Nanobody substitutions against a Herpetosiphon PD-(D/E)XK nuclease superfamily protein

The surface covered by the binder lay across β-strands and adjoining loops of the target, a PD-(D/E)XK nuclease superfamily protein from Herpetosiphon. All structures and outcomes described here were computed, not measured.

Target sequence: MSRNTTSGQILESLVEPVLTKNGYVFSAQPIVGQSISGGKHKLDVLITSIATPTMFIPLSLKWQEVSGSAQEKVPFEVIKLIHLVRNNPQLYPYALIVLGGEGWSSIKEFYLKNSLSTYIVDSHLVKIISLDAFITLANRKQI

Starting nanobody: QVQLQESGGGLVQPGGSLRLSCAASGTIISKKIMGWYRQAPGKERELVASIFENGKTKYAESVEGRFTISRDNVKNTLYLQMNSLKPEDTAMYYCRDVLGTSWGQGTQVTVSS

The predicted pose of the binder on its target:
């Protein structure tokens, strides 16, 4: 099965072109340090901030075409990104998680409403948005 | 082991120009986001220019239009062309992999009237 190509295809065919069309400079799949688990921390995309051209916005894409385990992995991704942002505040004003695909349960709405903020300290440093919201922000140059 | 050697600093009058160089070893600068930072006395280091893997560049507002970052991938060397220098550009200048942890010794730029 080539399931990894679905997420990679969305990055290459939609996320990256939307960024390019709107004048964003970005680095794809950069290694940004060590993860909490000790291995290398590779991001999906690192985007130049429009507001502060010397700062960067980490982006993680979570894509789920059918019901599966990706929706349970979002809280750990939030923790990993909090670790990155908190340890490098001069580089990263915040991070993004983008949720897309048709396979999400009602838990998608729980994430999009910022509900993790009642359970995870500093979760405000990580903004969880839908793919449609991401495209809107990029088109408005508001990432 | 990553090593970065800055050079090209010096004393210059306002309105003058300098070109800084950064010889790198232990890393391939064309595969990294490379940047120039500066640190004035009593201030924190600040990123003033960056160049991405694909060659695109970004600048802090305070230097945009006056400074140009570039690289020579054969020599594995990063450059900063500084034109129209002002006294507020006086600082120790450093090159670095923006996402890395290594710092060089830096090179002093002094702009005095």
């Amino acid at each position: 099965m080539s399931r990894n190509t679905t997420s990679g295809q969305i990055l290459e065919s939609l996320v990256e072109p939307v960024l390019t069309k709107n004048g964003y400079v970005f680095s794809a799949q950069p290694i940004v340090g060590q993860s909490i688990s000790g291995g290398k921390h590779k991001l999906d995309v690192l985007i130049t901030s429009i507001a502060t051209p010397t700062m960067f916005i980490p982006l993680s894409l979570k894509w789920q075409e059918v019901s599966g385990s990706a929706q349970e992995k979002v809280p750990f991704e939030v923790i990993k990104l909090i670790h990155l942002v908190r340890n490098n505040p001069q580089l990263y004003p915040y991070a993004l998680i983008v949720l897309g695909g048709e396979g999400w349960s009602s838990i998608k709405e729980f994430y999009l409403k910022n509900s993790l903020s009642t359970y995870i300290v500093d979760s405000h440093l990580v903004k969880i948005i839908s793919l449609d919201a991401f495209i809107t922000l990029a088109n408005r140059k508001q990432i | 082991q990553v090593q970065l050697q800055e050079s090209g600093g010096g004393l210059v009058q306002p309105g003058g120009s300098l070109r800084l160089s950064c010889a790198a070893s232990g890393t391939i600068i064309s595969k990294k986001i490379m940047g120039w930072y500066r640190q004035a006395p009593g201030k924190e280091r600040e990123l003033v220019a960056s160049i991405f893997e694909n060659g695109k560049t970004k600048y802090a507002e305070s230097v945009e239009g006056r400074f140009t970052i570039s690289r020579d991938n054969v020599k594995n060397t990063l450059y900063l062309q500084m034109n129209s220098l002002k006294p507020e550009d006086t600082a120790m200048y450093y090159c670095r992999d923006v996402l890395g942890t290594s710092w060089g010794q830096g090179t002093q730029v002094t702009v005095s009237s």

Residues were numbered sequentially along each chain, not by an antibody scheme. In the starting model, the binder's CDR2 lay against target Val25, Phe26, Ser27, Thr48, Pro53 and Phe56, while CDR3 reached target Val32, Leu46 and Phe56. Each mutant was made from, and compared with, the template, meaning the best design so far. Substitutions always refer to the binder, and only those that produced a new template were carried forward.

1. The mutant p.Leu99Phe, set against the template, was predicted to be far worse. In CDR3, Leu99 had rested against target Val32 and Leu46. With the larger, more rigid phenylalanine, the binder could not be placed reliably, so there were no new contacts to explain the loss.

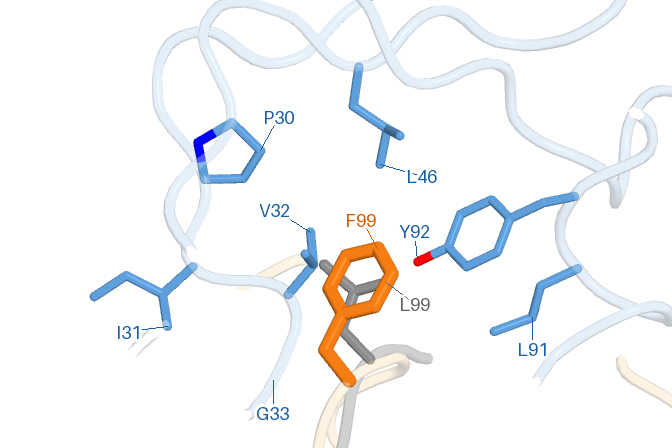
Close-up of p.Leu99Phe near target Val32, Leu46 and Leu91, with the old side chain gray, the new one orange and target residues blue. Each close-up shows one of several predicted models, with close polar atoms joined by dashes; the text counts only contacts that most of the models share.

2. According to the structural model, p.Ile33Gln greatly decreased binding. Ile33 in CDR1 had only grazed target Ser27 and Leu46, yet the polar glutamine left no dependable complex. Such light contacts hardly explained this, although isoleucine may have supported the neighboring binder loops.

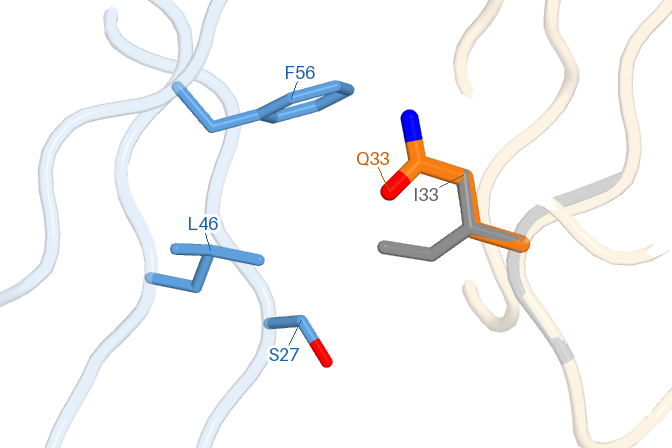
p.Ile33Gln laid onto the earlier design's pose, with target Ser27, Leu46 and Phe56.

3. Next came p.Glu53Ser, which was expected to worsen binding severely. Glu53 in CDR2 had hydrogen-bonded to target Ser27, and the mutant's position was uncertain. Serine, short and uncharged, was probably a poor substitute for a carboxylate as that hydroxyl's partner.

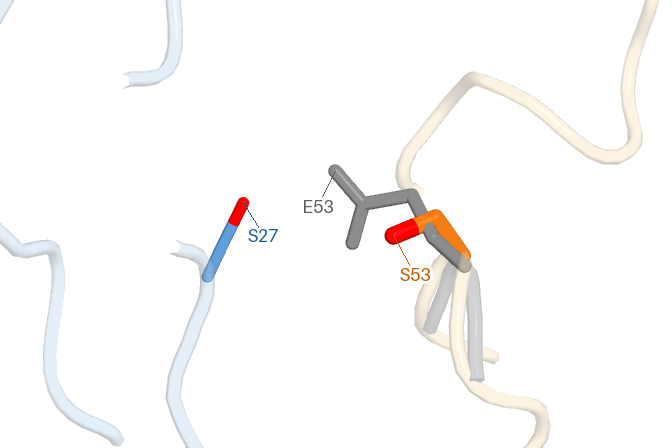
p.Glu53Ser laid onto the earlier design's pose, with target Ser27.

4. The modeled complex suggested that p.Phe52Tyr with p.Lys56Trp loosened binding greatly. In CDR2, Phe52 had touched target Val25, Phe26 and Phe56, and Lys56 had lain along target Val25. No reliable arrangement emerged. An added hydroxyl and a bulky indole could each have crowded this patch, but their effects were not separated.

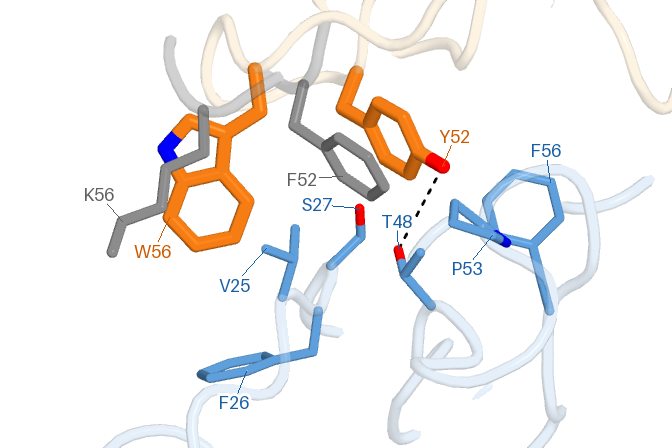
p.Phe52Tyr and p.Lys56Trp with target Val25, Phe26 and Phe56.

5. The substitution p.Ser50Val was made, and the predicted outcome was an improvement. Ser50 in CDR2 had made no consistent contact, whereas valine settled against target Phe56. A small hydrophobic side chain presumably suited the aromatic ring better than a hydroxyl did. This mutant became the template.

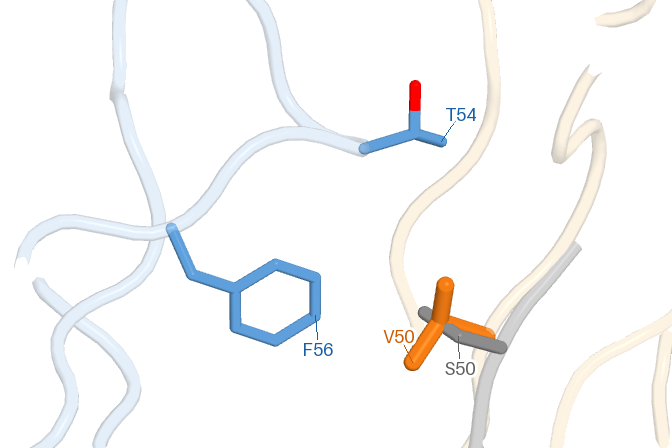
p.Ser50Val with target Thr54 and Phe56.

6. The pair p.Phe52Leu and p.Thr101Asp was predicted to bind better than the template. Phe52 had contacted target Val25, Thr48 and Phe56; leucine instead followed the strand of Val25, Phe26 and Ser27. Binder framework residue Leu47 met target Phe56 as Val50 left it. Binder Lys58 traded contacts with target Val25 and Pro53 for a hydrogen bond to the backbone of target Ser49. Position 101 in CDR3 had no lasting contact either way, making leucine the likelier contributor, though this mutant did not isolate it. Both substitutions entered the template.

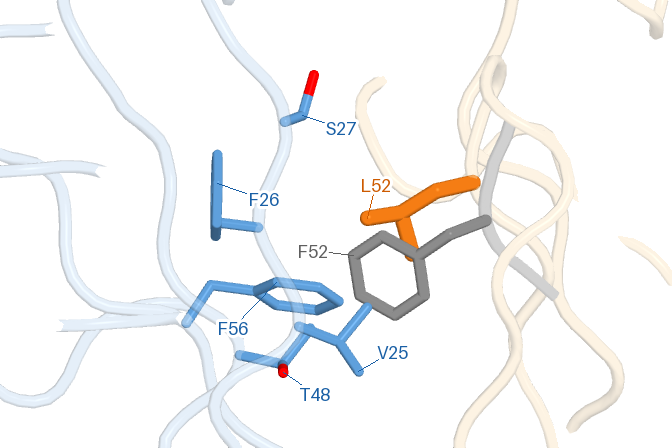
p.Phe52Leu with target Val25, Phe26, Ser27, Thr48 and Phe56.

7. According to the model, p.Leu52Phe, p.Lys58Ala and p.Asp101Glu together decreased binding sharply. Phenylalanine exchanged target Ser27 for Phe56, which binder Leu47 no longer touched. Ala58 in CDR2 met target Pro53 but lacked lysine's hydrogen bond to Ser49. Glu101 remained out of steady contact, and binder Val98 gained target Leu91. Either the returning ring or the lost bond could have been costly.

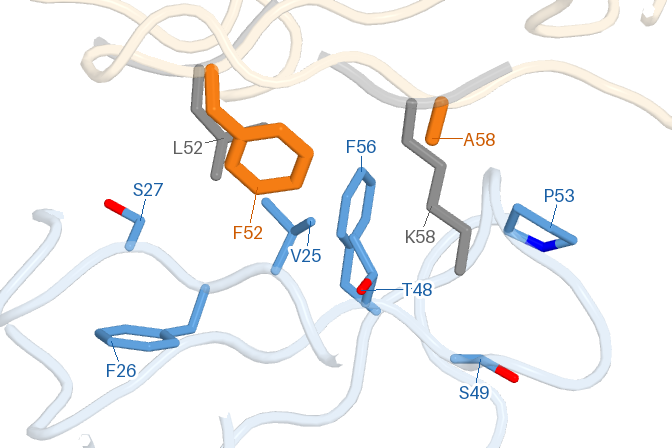
p.Leu52Phe and p.Lys58Ala with target Val25, Phe26, Ser49, Pro53 and Phe56.

8. Then came p.Leu99Phe on the current template, which was expected to worsen binding. The ring touched target Val32 and Leu46, just as leucine had. Binder Leu52 gained target Thr48 and Lys58 gained target Pro53, but Lys58 lost its hydrogen bond, and binder Leu47 and Val98 both left target Phe56. Here the extra bulk seemed to shift the interface without finding a new partner.

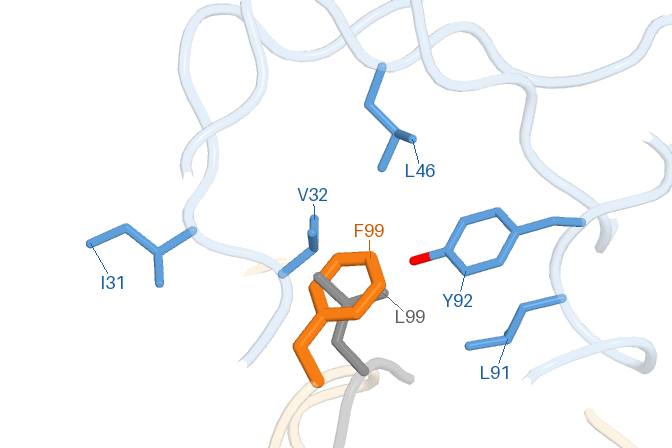
p.Leu99Phe with target Val32, Leu46 and Leu91.

9. The modeled complex suggested that p.Glu53Asp, p.Lys58Ser and p.Leu99Phe together tightened binding greatly. Asp53 kept the hydrogen bond to target Ser27 with a shorter side chain. Ser58 gave up the bond to target Ser49, instead touching target Pro53 and hydrogen-bonding to its backbone. Phe99 now reached target Leu91 as well as Val32 and Leu46.

Elsewhere, binder Val50 took over target Phe56 from Leu47 and Val98, Val98 moved to target Leu91, and Leu52 left target Ser27. Since Phe99 alone had fared poorly twice, the shorter CDR2 side chains may have let the binder settle where the ring fitted. All three were carried forward in the new template.

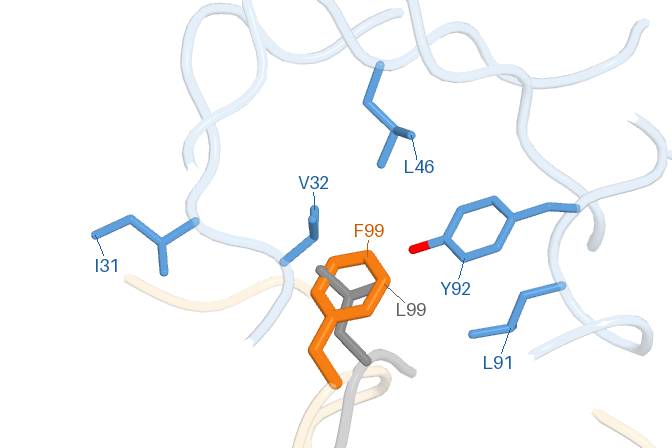
p.Leu99Phe with target Ile31, Val32, Leu46, Leu91 and Tyr92.

10. The substitution p.Val98Asp was made, and the predicted outcome was a steep decline. Val98 in CDR3 had leaned on target Leu91; with aspartate, no trustworthy complex formed. Burying a charge beside hydrophobic residues probably carried a heavy desolvation cost.

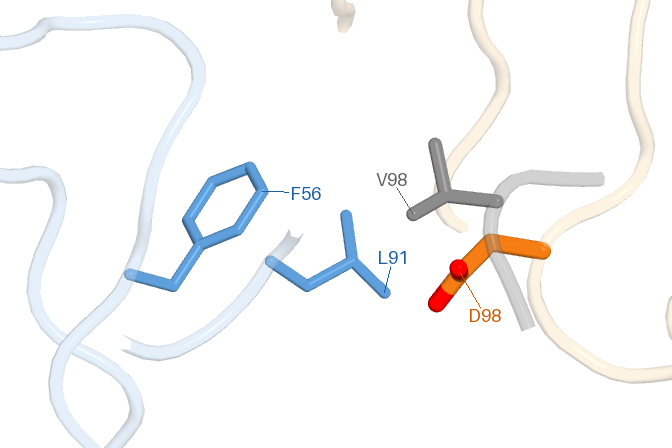
p.Val98Asp laid onto the earlier design's pose, with target Phe56 and Leu91.

11. The mutant p.Val50Trp was predicted to be far worse than the template. Valine had fitted against target Phe56, but tryptophan left the binder's placement unresolved. Given valine's advantage over serine, the site seemed to reward hydrophobicity only within a limited space.

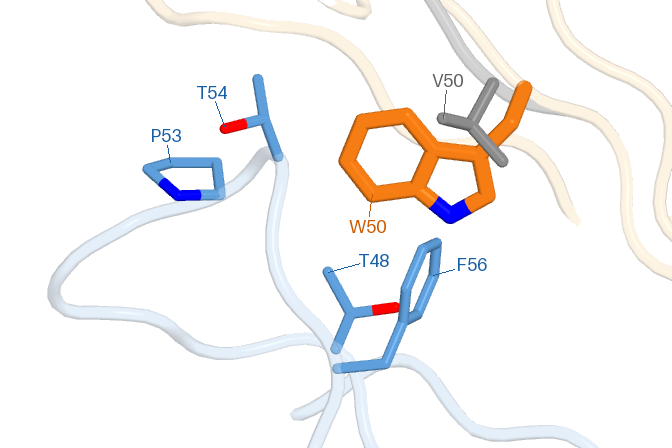
p.Val50Trp with target Thr48, Pro53, Thr54 and Phe56.

12. According to the model, p.Ile33Val, p.Asp53Tyr and p.Phe99Ser together greatly decreased binding. Ile33 had brushed target Ser27, Pro30 and Leu46, Asp53 had bonded to Ser27, and Phe99 had covered Val32, Leu46 and Leu91. No reliable complex remained. Removing both the carboxylate and the ring plausibly weakened two anchors at once, though individual effects were unknown.

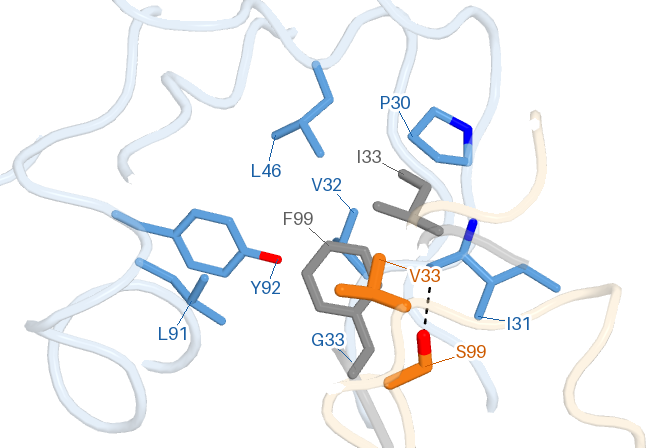
p.Phe99Ser and p.Ile33Val with target Pro30, Val32, Leu46 and Leu91.

13. Next came p.Val50Ser, p.Asp53Glu and p.Phe99Leu, which together were expected to worsen binding severely. All three restored starting residues. Ser50 only skimmed target Phe56, Leu99 kept target Val32 and Leu46 but fell short of Leu91, and Glu53 still bonded to target Ser27. Binder Asn54 and Ser58 lost their hydrogen bonds to the backbones of target Phe26 and Pro53, respectively. A new bond from framework Glu44 to target Gln90 apparently could not compensate.

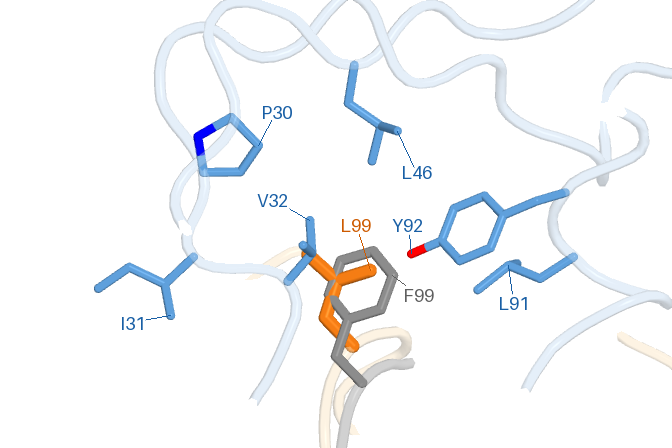
p.Phe99Leu with target Val32, Leu46 and Leu91.

14. The modeled complex suggested that p.Ile33Leu with p.Phe99Ile loosened binding greatly. Ile33's light contacts and Phe99's hold on target Val32, Leu46 and Leu91 gave way to an uncertain placement. Both replacements were hydrophobic, so shape probably mattered at one or both positions.

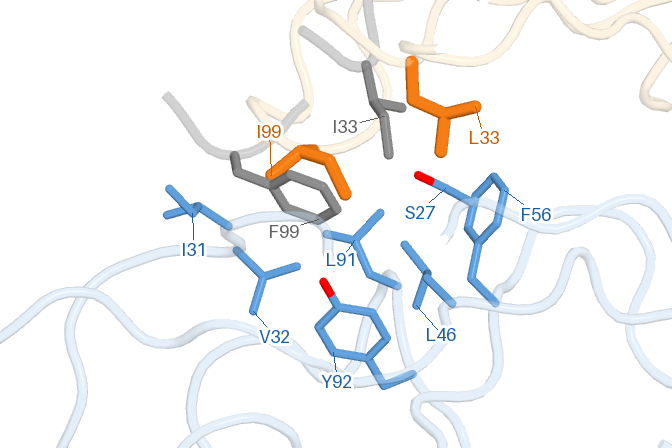
p.Phe99Ile and p.Ile33Leu with target Ser27, Val32, Leu46 and Leu91.

15. The substitution p.Val98Ile was made, and the predicted outcome was an improvement. Valine had touched target Leu91, whereas isoleucine lay against target Phe56, alongside binder Val50. One extra carbon likely filled the space beside the ring better while keeping the position nonpolar and β-branched. This mutant became the template.

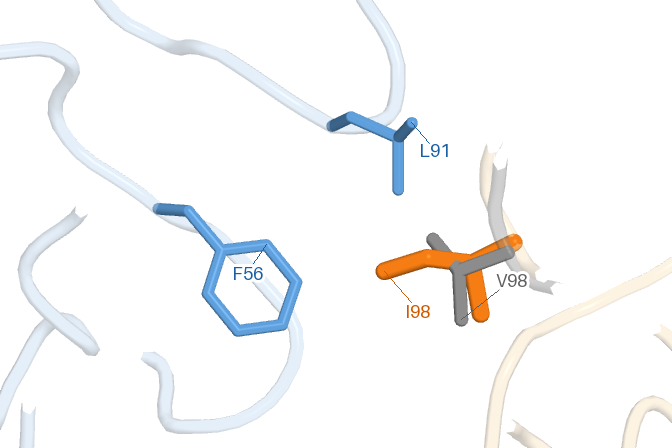
p.Val98Ile with target Phe56 and Leu91.

16. The mutant p.Leu52Phe was predicted to be far worse than the template. Leucine had contacted target Val25 and Phe26. Phenylalanine kept Val25 but exchanged Phe26 for Ser27 and Phe56, and binder Leu47 also reached target Phe56. The added contacts brought no benefit, perhaps because the rigid ring fitted the strand less well. This single substitution supported leucine's role in mutant 6.

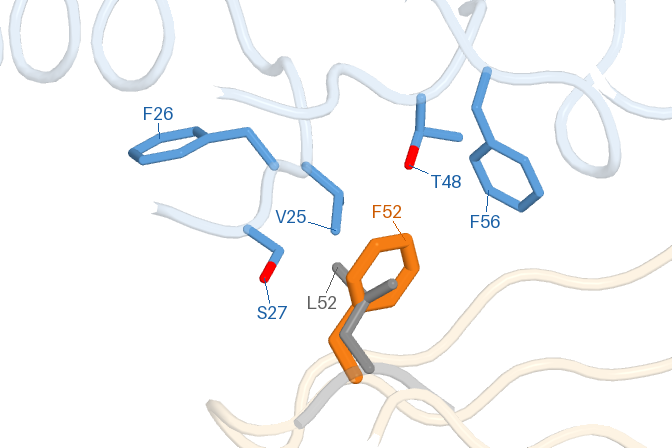
p.Leu52Phe with target Val25, Phe26, Ser27 and Phe56.

17. According to the model, p.Ile33Thr, p.Ser58Leu and p.Phe99Trp together decreased binding sharply. The binder could not be positioned with any certainty. Threonine added polarity where Ile33 had skirted the target, leucine lacked Ser58's hydroxyl for bonding to target Pro53, and tryptophan may have overfilled Phe99's site among target Val32, Leu46 and Leu91. No single cause could be assigned.

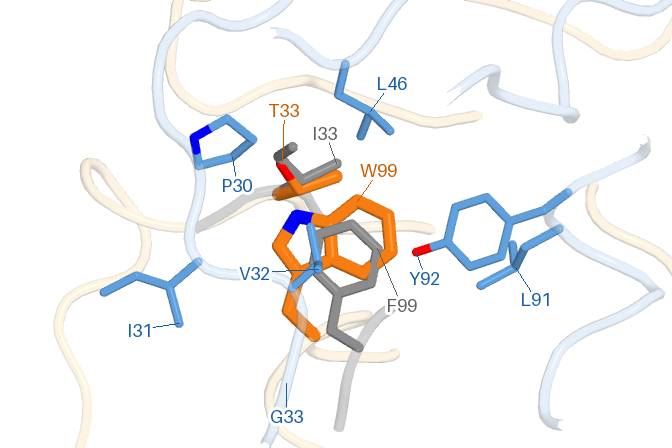
p.Phe99Trp and p.Ile33Thr laid onto the earlier design's pose, with target Pro30, Val32, Leu46 and Leu91.

18. Then came p.Ser58Thr, which was expected to leave binding about the same. Threonine preserved serine's contact with target Pro53 and the hydrogen bond to its backbone, while also touching target Val25 and Thr48. The shared hydroxyl seemed to matter more than the added methyl. The template was retained.

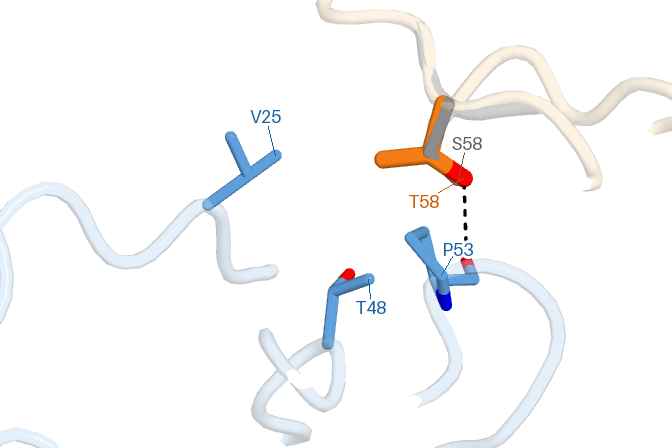
p.Ser58Thr with target Val25, Thr48 and Pro53.

The best design overall was mutant 15, predicted to bind far better than the start, with a confidently modeled interface. It carried p.Ser50Val, p.Phe52Leu, p.Glu53Asp, p.Lys58Ser, p.Val98Ile, p.Leu99Phe and p.Thr101Asp.

Final nanobody: QVQLQESGGGLVQPGGSLRLSCAASGTIISKKIMGWYRQAPGKERELVAVILDNGKTSYAESVEGRFTISRDNVKNTLYLQMNSLKPEDTAMYYCRDIFGDSWGQGTQVTVSS

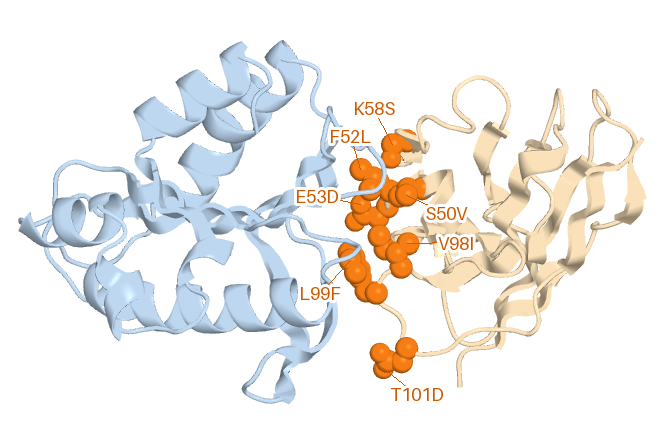
The final complex, with the target pale blue, the binder pale orange and side chains differing from the start as orange spheres.

Against this target, the predictions favored closely fitted hydrophobic side chains: binder Val50 and Ile98 against target Phe56, and binder Leu52 along target Val25 and Phe26. Binder Phe99 was favored among target Val32, Leu46 and Leu91, but only in the company of Asp53 and Ser58. Binder Leu47 against target Thr54 and Lys56 against target Val25 completed the packing.

The favored polar partners were a carboxylate at binder position 53 for target Ser27, and serine or threonine at 58 for the backbone of target Pro53. Binder Asn54, never varied, bonded to the backbone of target Phe26. Asp101 had no demonstrated role.

The predictions argued against tryptophan at binder position 50, a ring at 52, serine at 53 and an acidic residue at 98. They also favored keeping Ile33, since every mutant that changed it fared much worse, although only glutamine was tested alone. Throughout, shape and the neighboring substitutions were better guides to predicted binding than added bulk or extra contacts.